# Fitting an antibody to a Leptospira enzyme

A phenylalanine sits in a loop of the target, with a tryptophan on one side and a proline on the other. The protein is a metal-sulfur cluster biosynthetic enzyme from Leptospira, possibly just one domain of it, and the binder is an antibody Fv.

Target: MDLFNPKERQIYEELKHVIEPKIKMSVIDLGLVYNIKVEKYSAKIEITLPSLASPFGEYLQEEIRNRILLISGIKIVQTQVVWFPRWNFDLMAGENSKNKLGIYY

Starting antibody: VH: QVQLVESGGGLVQPGGSLRLSCAASGLTLRRYAMNWVRQAPGKGLEWVSVILLDDETYYADSVKGRFTISRHNSKNTLYLEMNSLRPEDTAVYYCARNARVKLRVLDVWGQGTTVTVSS VL: DIQLTQSPSSLSASVGDRVTITCQASQDIDDDLNWYQQKPGKAPKLLIYDATNLVTGVPSRFSASGSGTDFTFTISSLQPEDIATYYCQHAYFTGGYYVTFGGGTKVEIK

The predicted pose of the binder on its target:
């Protein structure tokens, strides 16, 4: 079931290009994106990070904002790092990501 | 086609135990947070429990300490172990999936299995 | 704890009537409210998410609005197949993950 309105779907596709710098995989493939909401011209994106020690939170938020602001009809982008529920690579990453890293089929 | 199918319901005496199963097909259950939601006869929906992606679990106060949610990823099956059952636990029990990028939404539901707790 | 209060608990209307159901949250929940339809003897089905967004394939006679604490769900022209109980739902992260439902609104045809 696709629970995205058209703009949310467009954001989801753009976020496939936002790469977590240490793991070298997209935030979508890693399952780091917890929420995408669009109302009118405002977008809210919730992400998590692979660990509390990750230095890339600001970078990822800036990269998300910069990409999403290029989408026609989006004027405001809010990003937020959230820590709950806790991320787990084995449980949240997409099957393509696991195959790419050679981790279980 | 994504599908959730509950089983394991039945008649049980107060103080008894029962284990419900929810078999998933067309989806990899470990990639989703999963819930149990129940509905007593003629009553509204009542959330019971969740197992999150990191296997942390949470429970409604009414079942805390008596019920245990779990899953078996290789069997693609969610479980609810119910102990110390009471007449007020009588309900249809649904399993329900959280949407992946809309974690507050329950987007796929099973058809339910009936639990009756009666002498 | 967040509570959802639905009104009315039941209603009867004629085919073609406009039906309005309200849901009130005990505190500001922004737009994090969803609406479900449960037909007799069936499982609940998601109709509307994030207060206003219609799920793909749901008939356009269904709509919803609101934010903060006050939410409405509307059927613009009631059809016989809309006989169901409707529920609002919220989920929140406060020392864990918790889900709450409104008490439901049973919709019947006169």
């Amino acid at each position: 079931m696709d629970l995205f309105n058209p703009k949310e779907r467009q954001i989801y596709e753009e976020l496939k290009h936002v790469i977590e710098p240490k793991i070298k995989m997209s935030v979508i493939d890693l399952g780091l994106v917890y929420n995408i909401k669009v109302e009118k011209y405002s977008a809210k994106i919730e992400i998590t990070l692979p660990s509390l020690a990750s230095p890339f939170g600001e970078y990822l938020q800036e990269e998300i904002r910069n990409r999403i602001l290029l989408i026609s009809g989006i004027k405001i982008v809010q990003t937020q790092v959230v820590w709950f529920p806790r991320w787990n690579f084995d449980l949240m990453a997409g099957e393509n990501s696991k195959n790419k890293l050679g981790i279980y089929y | 086609q994504v599908q959730l199918v509950e089983s394991g319901g039945g008649l049980v005496q107060p103080g008894g135990s029962l284990r419900l199963s929810c078999a998933a097909s067309g989806l990899t259950l470990r990639r989703y947070a999963m819930n149990w939601v129940r509905q007593a006869p003629g009553k509204g929906l009542e959330w019971v429990s969740v197992i999150l992606l990191d296997d942390e679990t949470y429970y409604a106060d009414s079942v805390k300490g008596r019920f245990t949610i779990s899953r078996h990823n290789s069997k693609n099956t969610l479980y609810l172990e119910m102990n110390s059952l009471r007449p007020e636990d009588t309900a249809v029990y649904y399993c329900a999936r959280n949407a992946r990028v809309k974690l507050r939404v329950l987007d796929v539901w099973g058809q339910g299995t009936t639990v009756t707790v009666s002498s | 704890d967040i509570q959802l209060t639905q009104s009315p608990s039941s209603l009867s209307a004629s085919v073609g009537d406009r039906v309005t159901i309200t849901c009130q949250a005990s505190q500001d929940i922004d737009d994090d409210l969803n609406w479900y339809q449960q037909k007799p003897g069936k499982a609940p089905k998601l109709l509307i998410y994030d207060a206003t967004n219609l799920v793909t394939g749901v008939p356009s006679r269904f709509s919803a609005s609101g934010s903060g604490t006050d939410f409405t769900f509307t059927i613009s022209s009631l059809q016989p197949e809309d006989i169901a109980t409707y529920y609002c739902q919220h989920a929140y992260f406060t020392g864990g993950y918790y889900v709450t439902f409104g008490g439901g609104t049973k919709v019947e045809i006169k």

All structures and binding changes here are computed from modelled interfaces, and none is measured. HC and LC mark the antibody's heavy and light chains, each numbered sequentially. Every candidate is built on the template, the best design so far, and compared with it. The first template is the starting antibody, which has no reliable pose on the target.

## The light-chain loops and CDR-H2

Problem: What does LC N53K, in CDR-L2, do to binding?

Solution: Predicted binding is weaker, and the template stays. Neither version settles on the target, so no contact explains the decline.

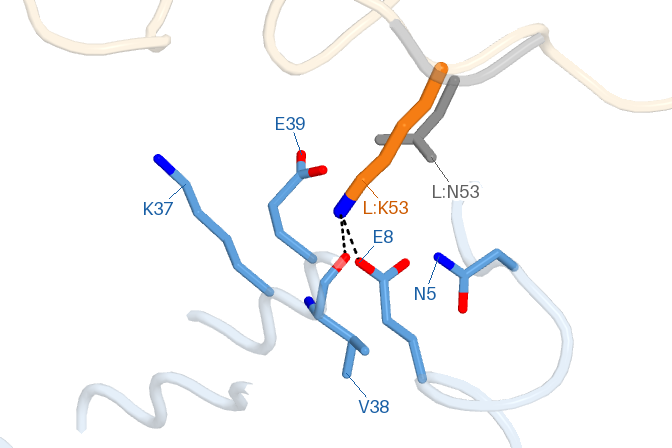
LC N53K near target E8, K37 and E39, with the old side chain gray, the new one orange and target residues blue. The close-ups each come from a single predicted structure, whose polar contacts are dashed; the description keeps to bonds found in a majority of the models.

Problem: How does a candidate fare with HC D54S in CDR-H2, HC R104E in CDR-H3 and LC D32W in CDR-L1?

Solution: The calculation disfavors it. Two charges are removed and another reversed, but the pose remains uncertain and no single mutation can be blamed.

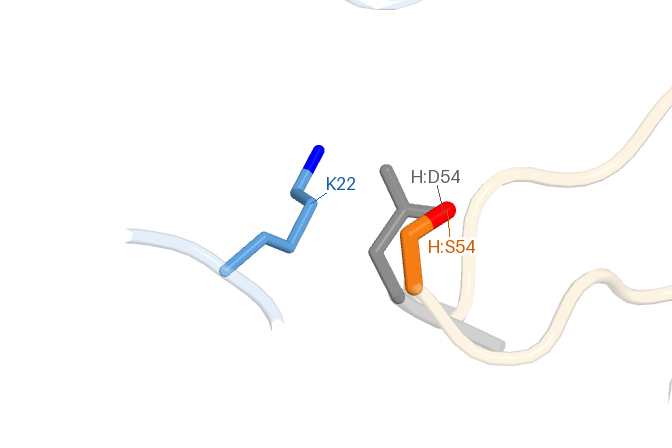
HC D54S near target K22, with the old binder overlaid on the new pose.

Problem: What follows from LC G96S in CDR-L3?

Solution: The modelled interaction gets much stronger, and this becomes the template. The antibody now has a defined pose, though the serine only grazes target F84. So faint a contact hardly explains the gain. Glycine is unusually flexible, and replacing it may steady the loop.

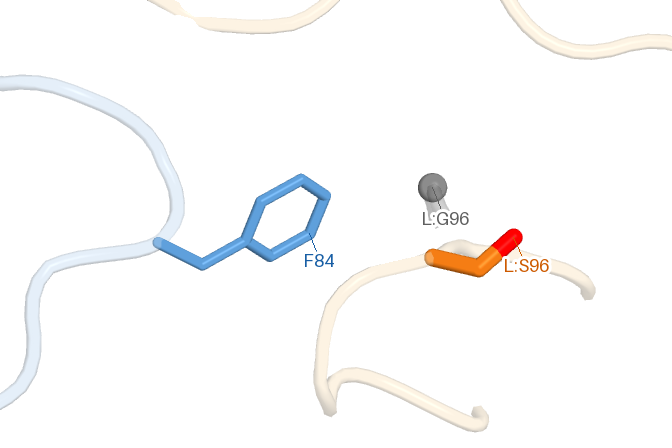
LC G96S beside target F84.

Problem: What happens when HC L53N in CDR-H2 joins LC F93Y and LC Y97H in CDR-L3?

Solution: Predicted binding is far weaker, so all three are dropped. The leucine rests on target Y34 and P85, whereas asparagine moves to L91 and hydrogen bonds with R86 and N88. LC residue 93 leaves target F84 and P85, and LC residue 97 loses its light touch on F84.

Elsewhere, HC D54 loses its hydrogen bond to the target R86 backbone, and HC R30 nears the like-charged target K98. The new polar contacts may be poor compensation for lost hydrophobic cover.

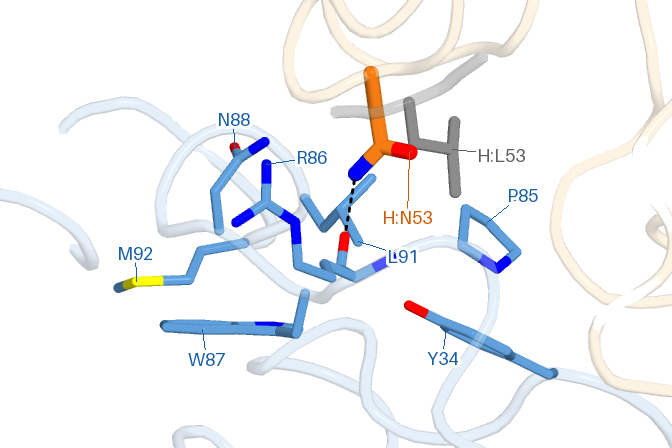
HC L53N among target Y34, P85, R86, N88 and L91.

## Around CDR-H1 and CDR-L1

Problem: What is the effect of HC R31M in CDR-H1 with LC Y49F in the framework?

Solution: Predicted binding is about the same, and the template stays. Methionine, like arginine, only skims the target loop around L91. Phenylalanine still lies against target L3 and F4 but lacks the hydroxyl that bonds to the backbone of L3, F4 and N5. Those hydrogen bonds seem dispensable here.

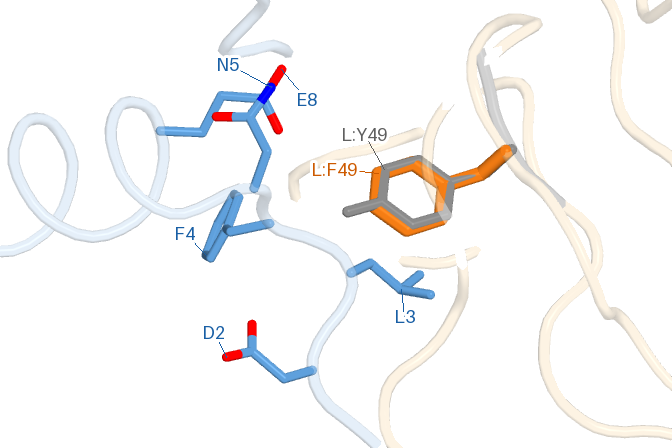
LC Y49F beside target L3, F4 and N5.

Problem: How do HC R30N in CDR-H1 and HC L52K in CDR-H2 perform together?

Solution: The pair is strongly disfavored by the calculation, and the defined pose disappears. HC R30 has no lasting contact in the template, while HC L52 sits against target F84 and P85. Placing a charge on that nonpolar surface is the likelier cause, though it is not tested alone.

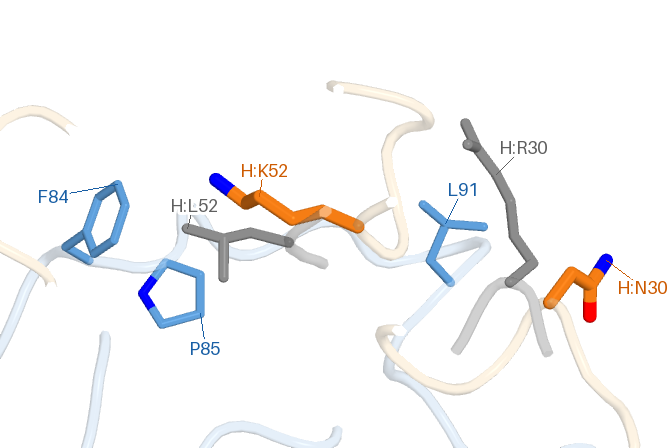
HC L52K and HC R30N with target F84, P85 and L91.

Problem: Where does LC D32V, in CDR-L1, lead?

Solution: The modelled interaction gets much weaker, and the antibody has no reliable placement. The aspartate forms a salt bridge with target K37. Short, nonpolar valine offers the lysine no polar partner, which may be why this template loses its hold.

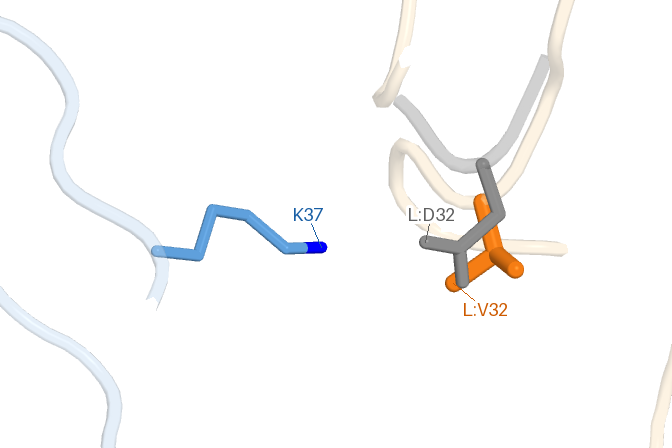
LC D32V beside target K37.

Problem: What comes of two tyrosines, HC R104Y in CDR-H3 and LC T56Y in CDR-L2?

Solution: Predicted binding is much weaker, again without a settled pose. The arginine forms a salt bridge with target E46 that tyrosine cannot reproduce, while the threonine only brushes target D2. Losing the bridge is a plausible cause, but added bulk in CDR-L2 could also contribute.

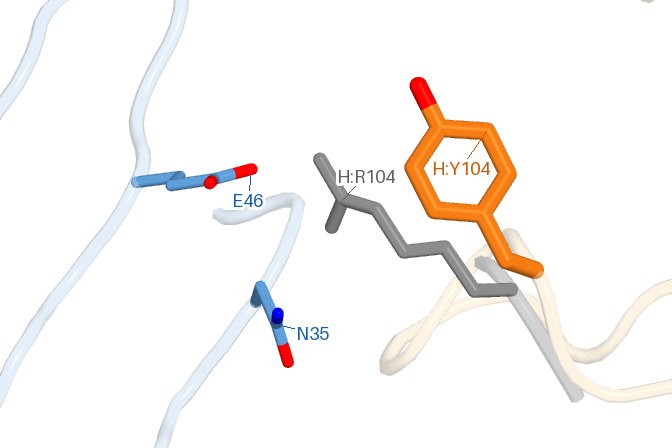
HC R104Y near target N35 and E46.

Problem: How does HC A33L in CDR-H1 combine with LC D32Y in CDR-L1?

Solution: The calculation favors the pair, and both enter the template. Leucine just reaches target P85, where alanine makes no steady contact. Tyrosine trades the salt bridge for packing against target K37 and a hydrogen bond to N35. Unlike valine, it offers both a broad face and a polar tip, which may suit this spot, though either mutation could drive the gain.

The improvement comes even though HC D54 loses its bond to the target R86 backbone and HC V101 leaves target N35 and I36.

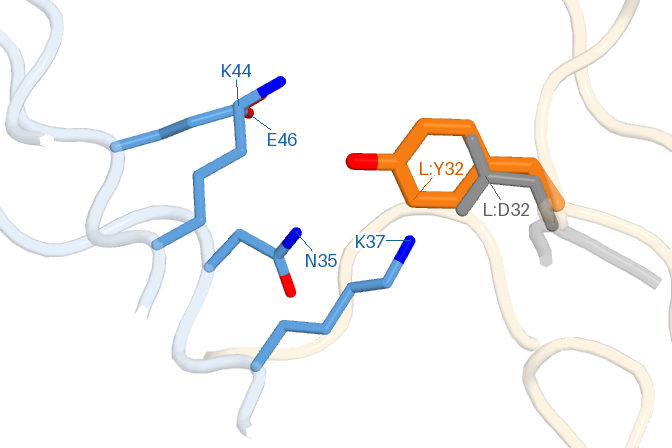
LC D32Y among target N35, K37, K44 and E46.

## The framework edge, CDR-L3 and CDR-H2

Problem: What results from HC L103P in CDR-H3, LC Y49F in the framework and LC F93W in CDR-L3?

Solution: The modelled interaction gets far weaker, and the template stays. Proline keeps the leucine's contacts with target Y34 and P85. LC residue 49 stays on target L3 without its hydrogen bond, and LC residue 93 switches from target P85 to F84.

The whole pose shifts, pulling HC L53, D54 and Y58 off target Y34, R86 and F84 respectively. HC E56 gains a salt bridge with target R86, and HC V101 gains contacts with target Y34 and N35. Since LC Y49F is tolerated earlier, proline's constrained backbone or tryptophan's bulk is the more likely culprit.

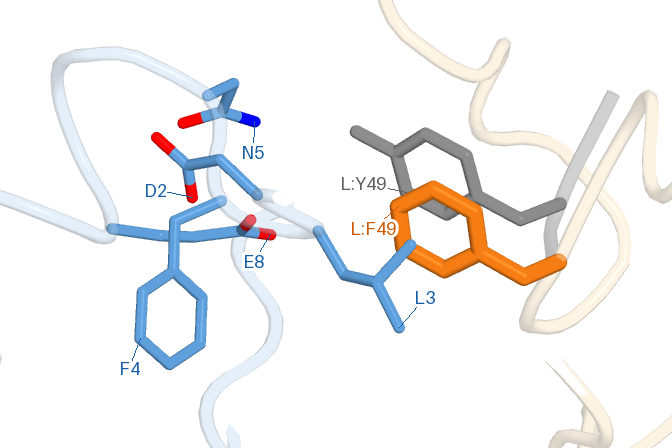
LC Y49F near target L3, F4 and N5.

Problem: What about different mutations at two of those positions, LC Y49L and LC F93M?

Solution: Predicted binding is stronger, and both are carried forward. Their own contacts are faint: leucine gives up the tyrosine's hydrogen bond and only grazes target L3, and methionine lightly touches target F84 and P85.

In CDR-H3, HC V101 moves from target V33 back to N35 and I36, and HC L103 gains a backbone-to-backbone hydrogen bond with target Y34. Slimmer side chains nearby may let this loop seat better against the target strand.

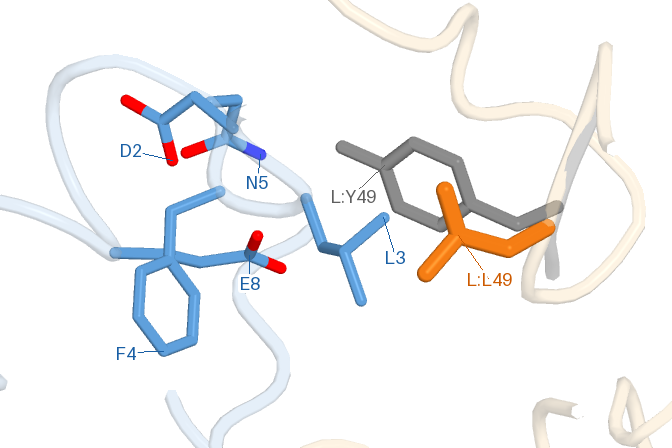
LC Y49L near target L3, F4 and N5.

Problem: How does the candidate with HC L53Y and HC D54T in CDR-H2, plus LC A91I in CDR-L3, compare?

Solution: The modelled interaction gets stronger, making this the template. In place of the leucine's backbone bond to target N88, tyrosine spreads across target Y34 and P85 while keeping contact with L91. Its ring plausibly suits this nonpolar patch better than the earlier asparagine. Threonine leans on target R86, replacing a salt bridge, and LC residue 91 has no lasting contact before or after.

HC R30 also gains a salt bridge with target D90, HC R31 bonds to the D90 backbone, and HC R100 settles on target L91. The credit belongs to the three mutations as a group.

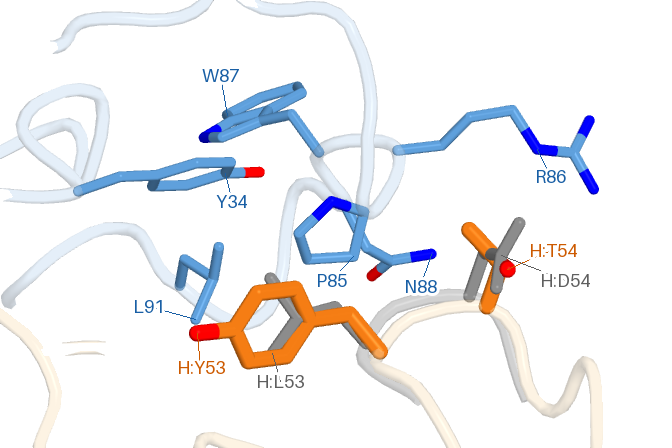
HC L53Y and HC D54T with target Y34, P85, R86 and L91.

Problem: What do LC G95S and LC S96W do in CDR-L3?

Solution: The calculation shows no real preference, so the template stays. Both positions only skim target F84, before and after. Tolerance of tryptophan suggests that the earlier gain at LC position 96 owes more to losing glycine than to serine itself.

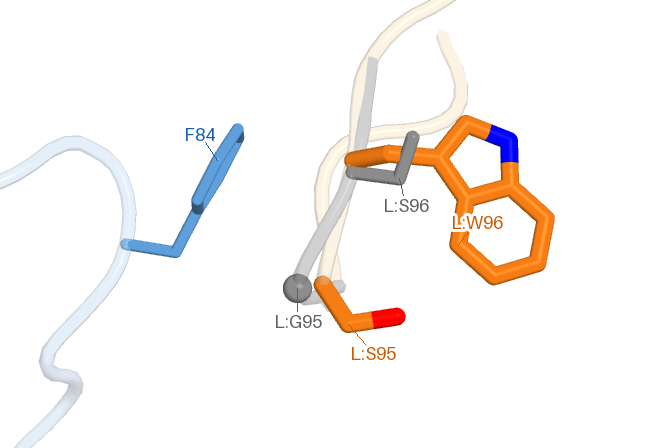
LC G95S and LC S96W beside target F84.

Problem: What does reversing a CDR-H2 charge with HC E56K do?

Solution: Predicted binding is essentially unchanged, and the mutation is not kept. Neither side chain holds a steady target contact, which probably explains the indifference.

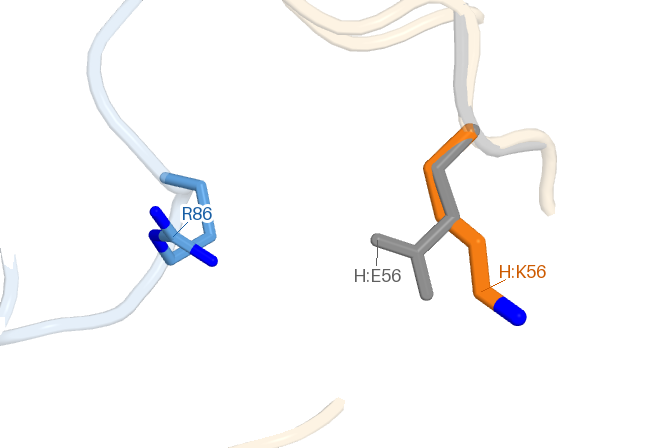
HC E56K near target R86.

## CDR-H3 and its surroundings

Problem: How do HC L33V in CDR-H1, HC Y58I in CDR-H2 and framework LC L49E fare together?

Solution: The modelled interaction holds about level, and the template stays. The smaller HC side chains loosen their contacts with target P85 and F84, and the glutamate leaves target L3 to sit near the like-charged E8. HC R100 comes off target L91, LC D31 no longer presses against target K37, and LC Y32 loses its hydrogen bond to that lysine. The contacts do not explain why these losses cost so little.

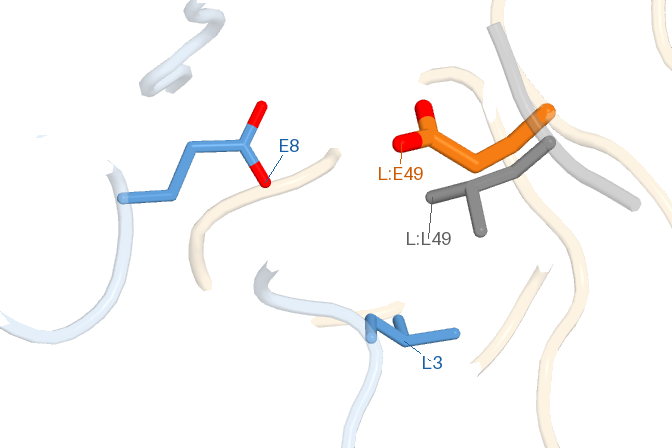
LC L49E near target L3 and E8.

Problem: What is the result of HC L103I in CDR-H3?

Solution: Predicted binding barely changes, so leucine remains. Isoleucine keeps both the packing on target Y34 and P85 and the backbone bond with Y34. Either hydrophobic shape appears to fit.

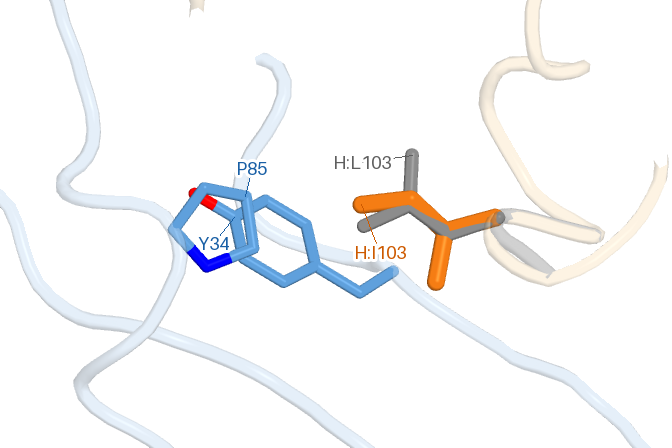
HC L103I against target Y34 and P85.

Problem: What happens with HC A99P in CDR-H3 and LC Y32E in CDR-L1?

Solution: The calculation neither favors nor disfavors the pair, and the template stays. Proline sits more firmly on target L3 than alanine does. Glutamate, despite its opposite charge, only grazes target K37, losing the tyrosine's packing and hydrogen bond.

CDR-H3 also rearranges. HC V101 gives up target Y12 and its backbone bond to I36 while gaining V33, and the backbone bond to target Y34 passes from HC L103 to HC K102. Gains and losses may cancel.

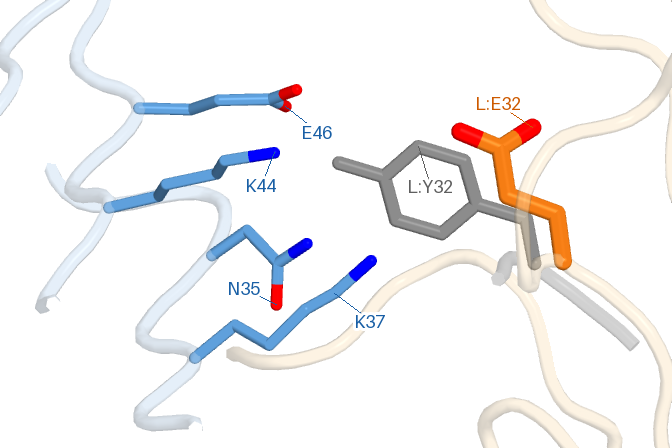
LC Y32E among target N35, K37, K44 and E46.

## What this target wants

The best design carries HC A33L, L53Y and D54T with LC D32Y, Y49L, A91I, F93M and G96S. Its modelled interface is well defined, and its predicted binding is much stronger than at the start.

Final antibody: VH: QVQLVESGGGLVQPGGSLRLSCAASGLTLRRYLMNWVRQAPGKGLEWVSVILYTDETYYADSVKGRFTISRHNSKNTLYLEMNSLRPEDTAVYYCARNARVKLRVLDVWGQGTTVTVSS VL: DIQLTQSPSSLSASVGDRVTITCQASQDIDDYLNWYQQKPGKAPKLLILDATNLVTGVPSRFSASGSGTDFTFTISSLQPEDIATYYCQHIYMTGSYYVTFGGGTKVEIK

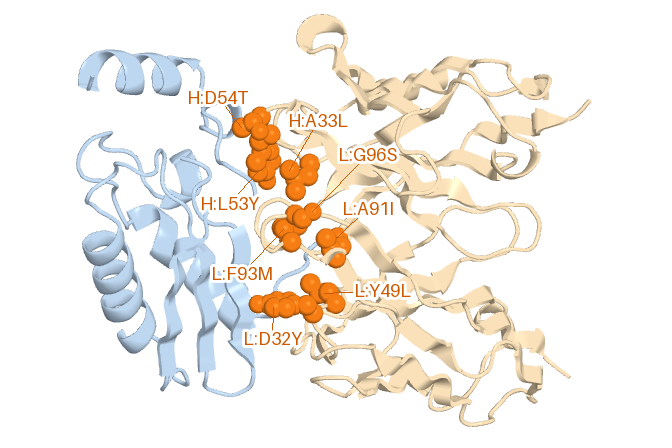
The final complex, with the target pale blue, the binder pale orange and side chains that differ from the start as orange spheres.

The predictions favor hydrophobic cover over target Y34, F84, P85 and L91, supplied by HC L33, L52, Y53, Y58 and L103 with LC M93 and Y97. They also favor CDR-H3 lying along the target strand at Y34 to I36, with backbone bonds from HC V101 and from leucine or isoleucine at HC position 103. In CDR-L3, the preference is for something other than glycine at LC position 96.

Complementary charges surround this core in the model. HC R30, K102 and R104 pair with target D90, E8 and E46 respectively. LC D30 and D31 pair with target K37, beside which LC position 32 appears to need a side chain with a polar end.

The calculation disfavors valine at LC position 32. It also disfavors candidates that put lysine at HC position 52, asparagine at HC position 53, proline at HC position 103, or a larger aromatic at LC position 93, or that remove HC R104. These last warnings come from combined mutations, so each is less certain on its own.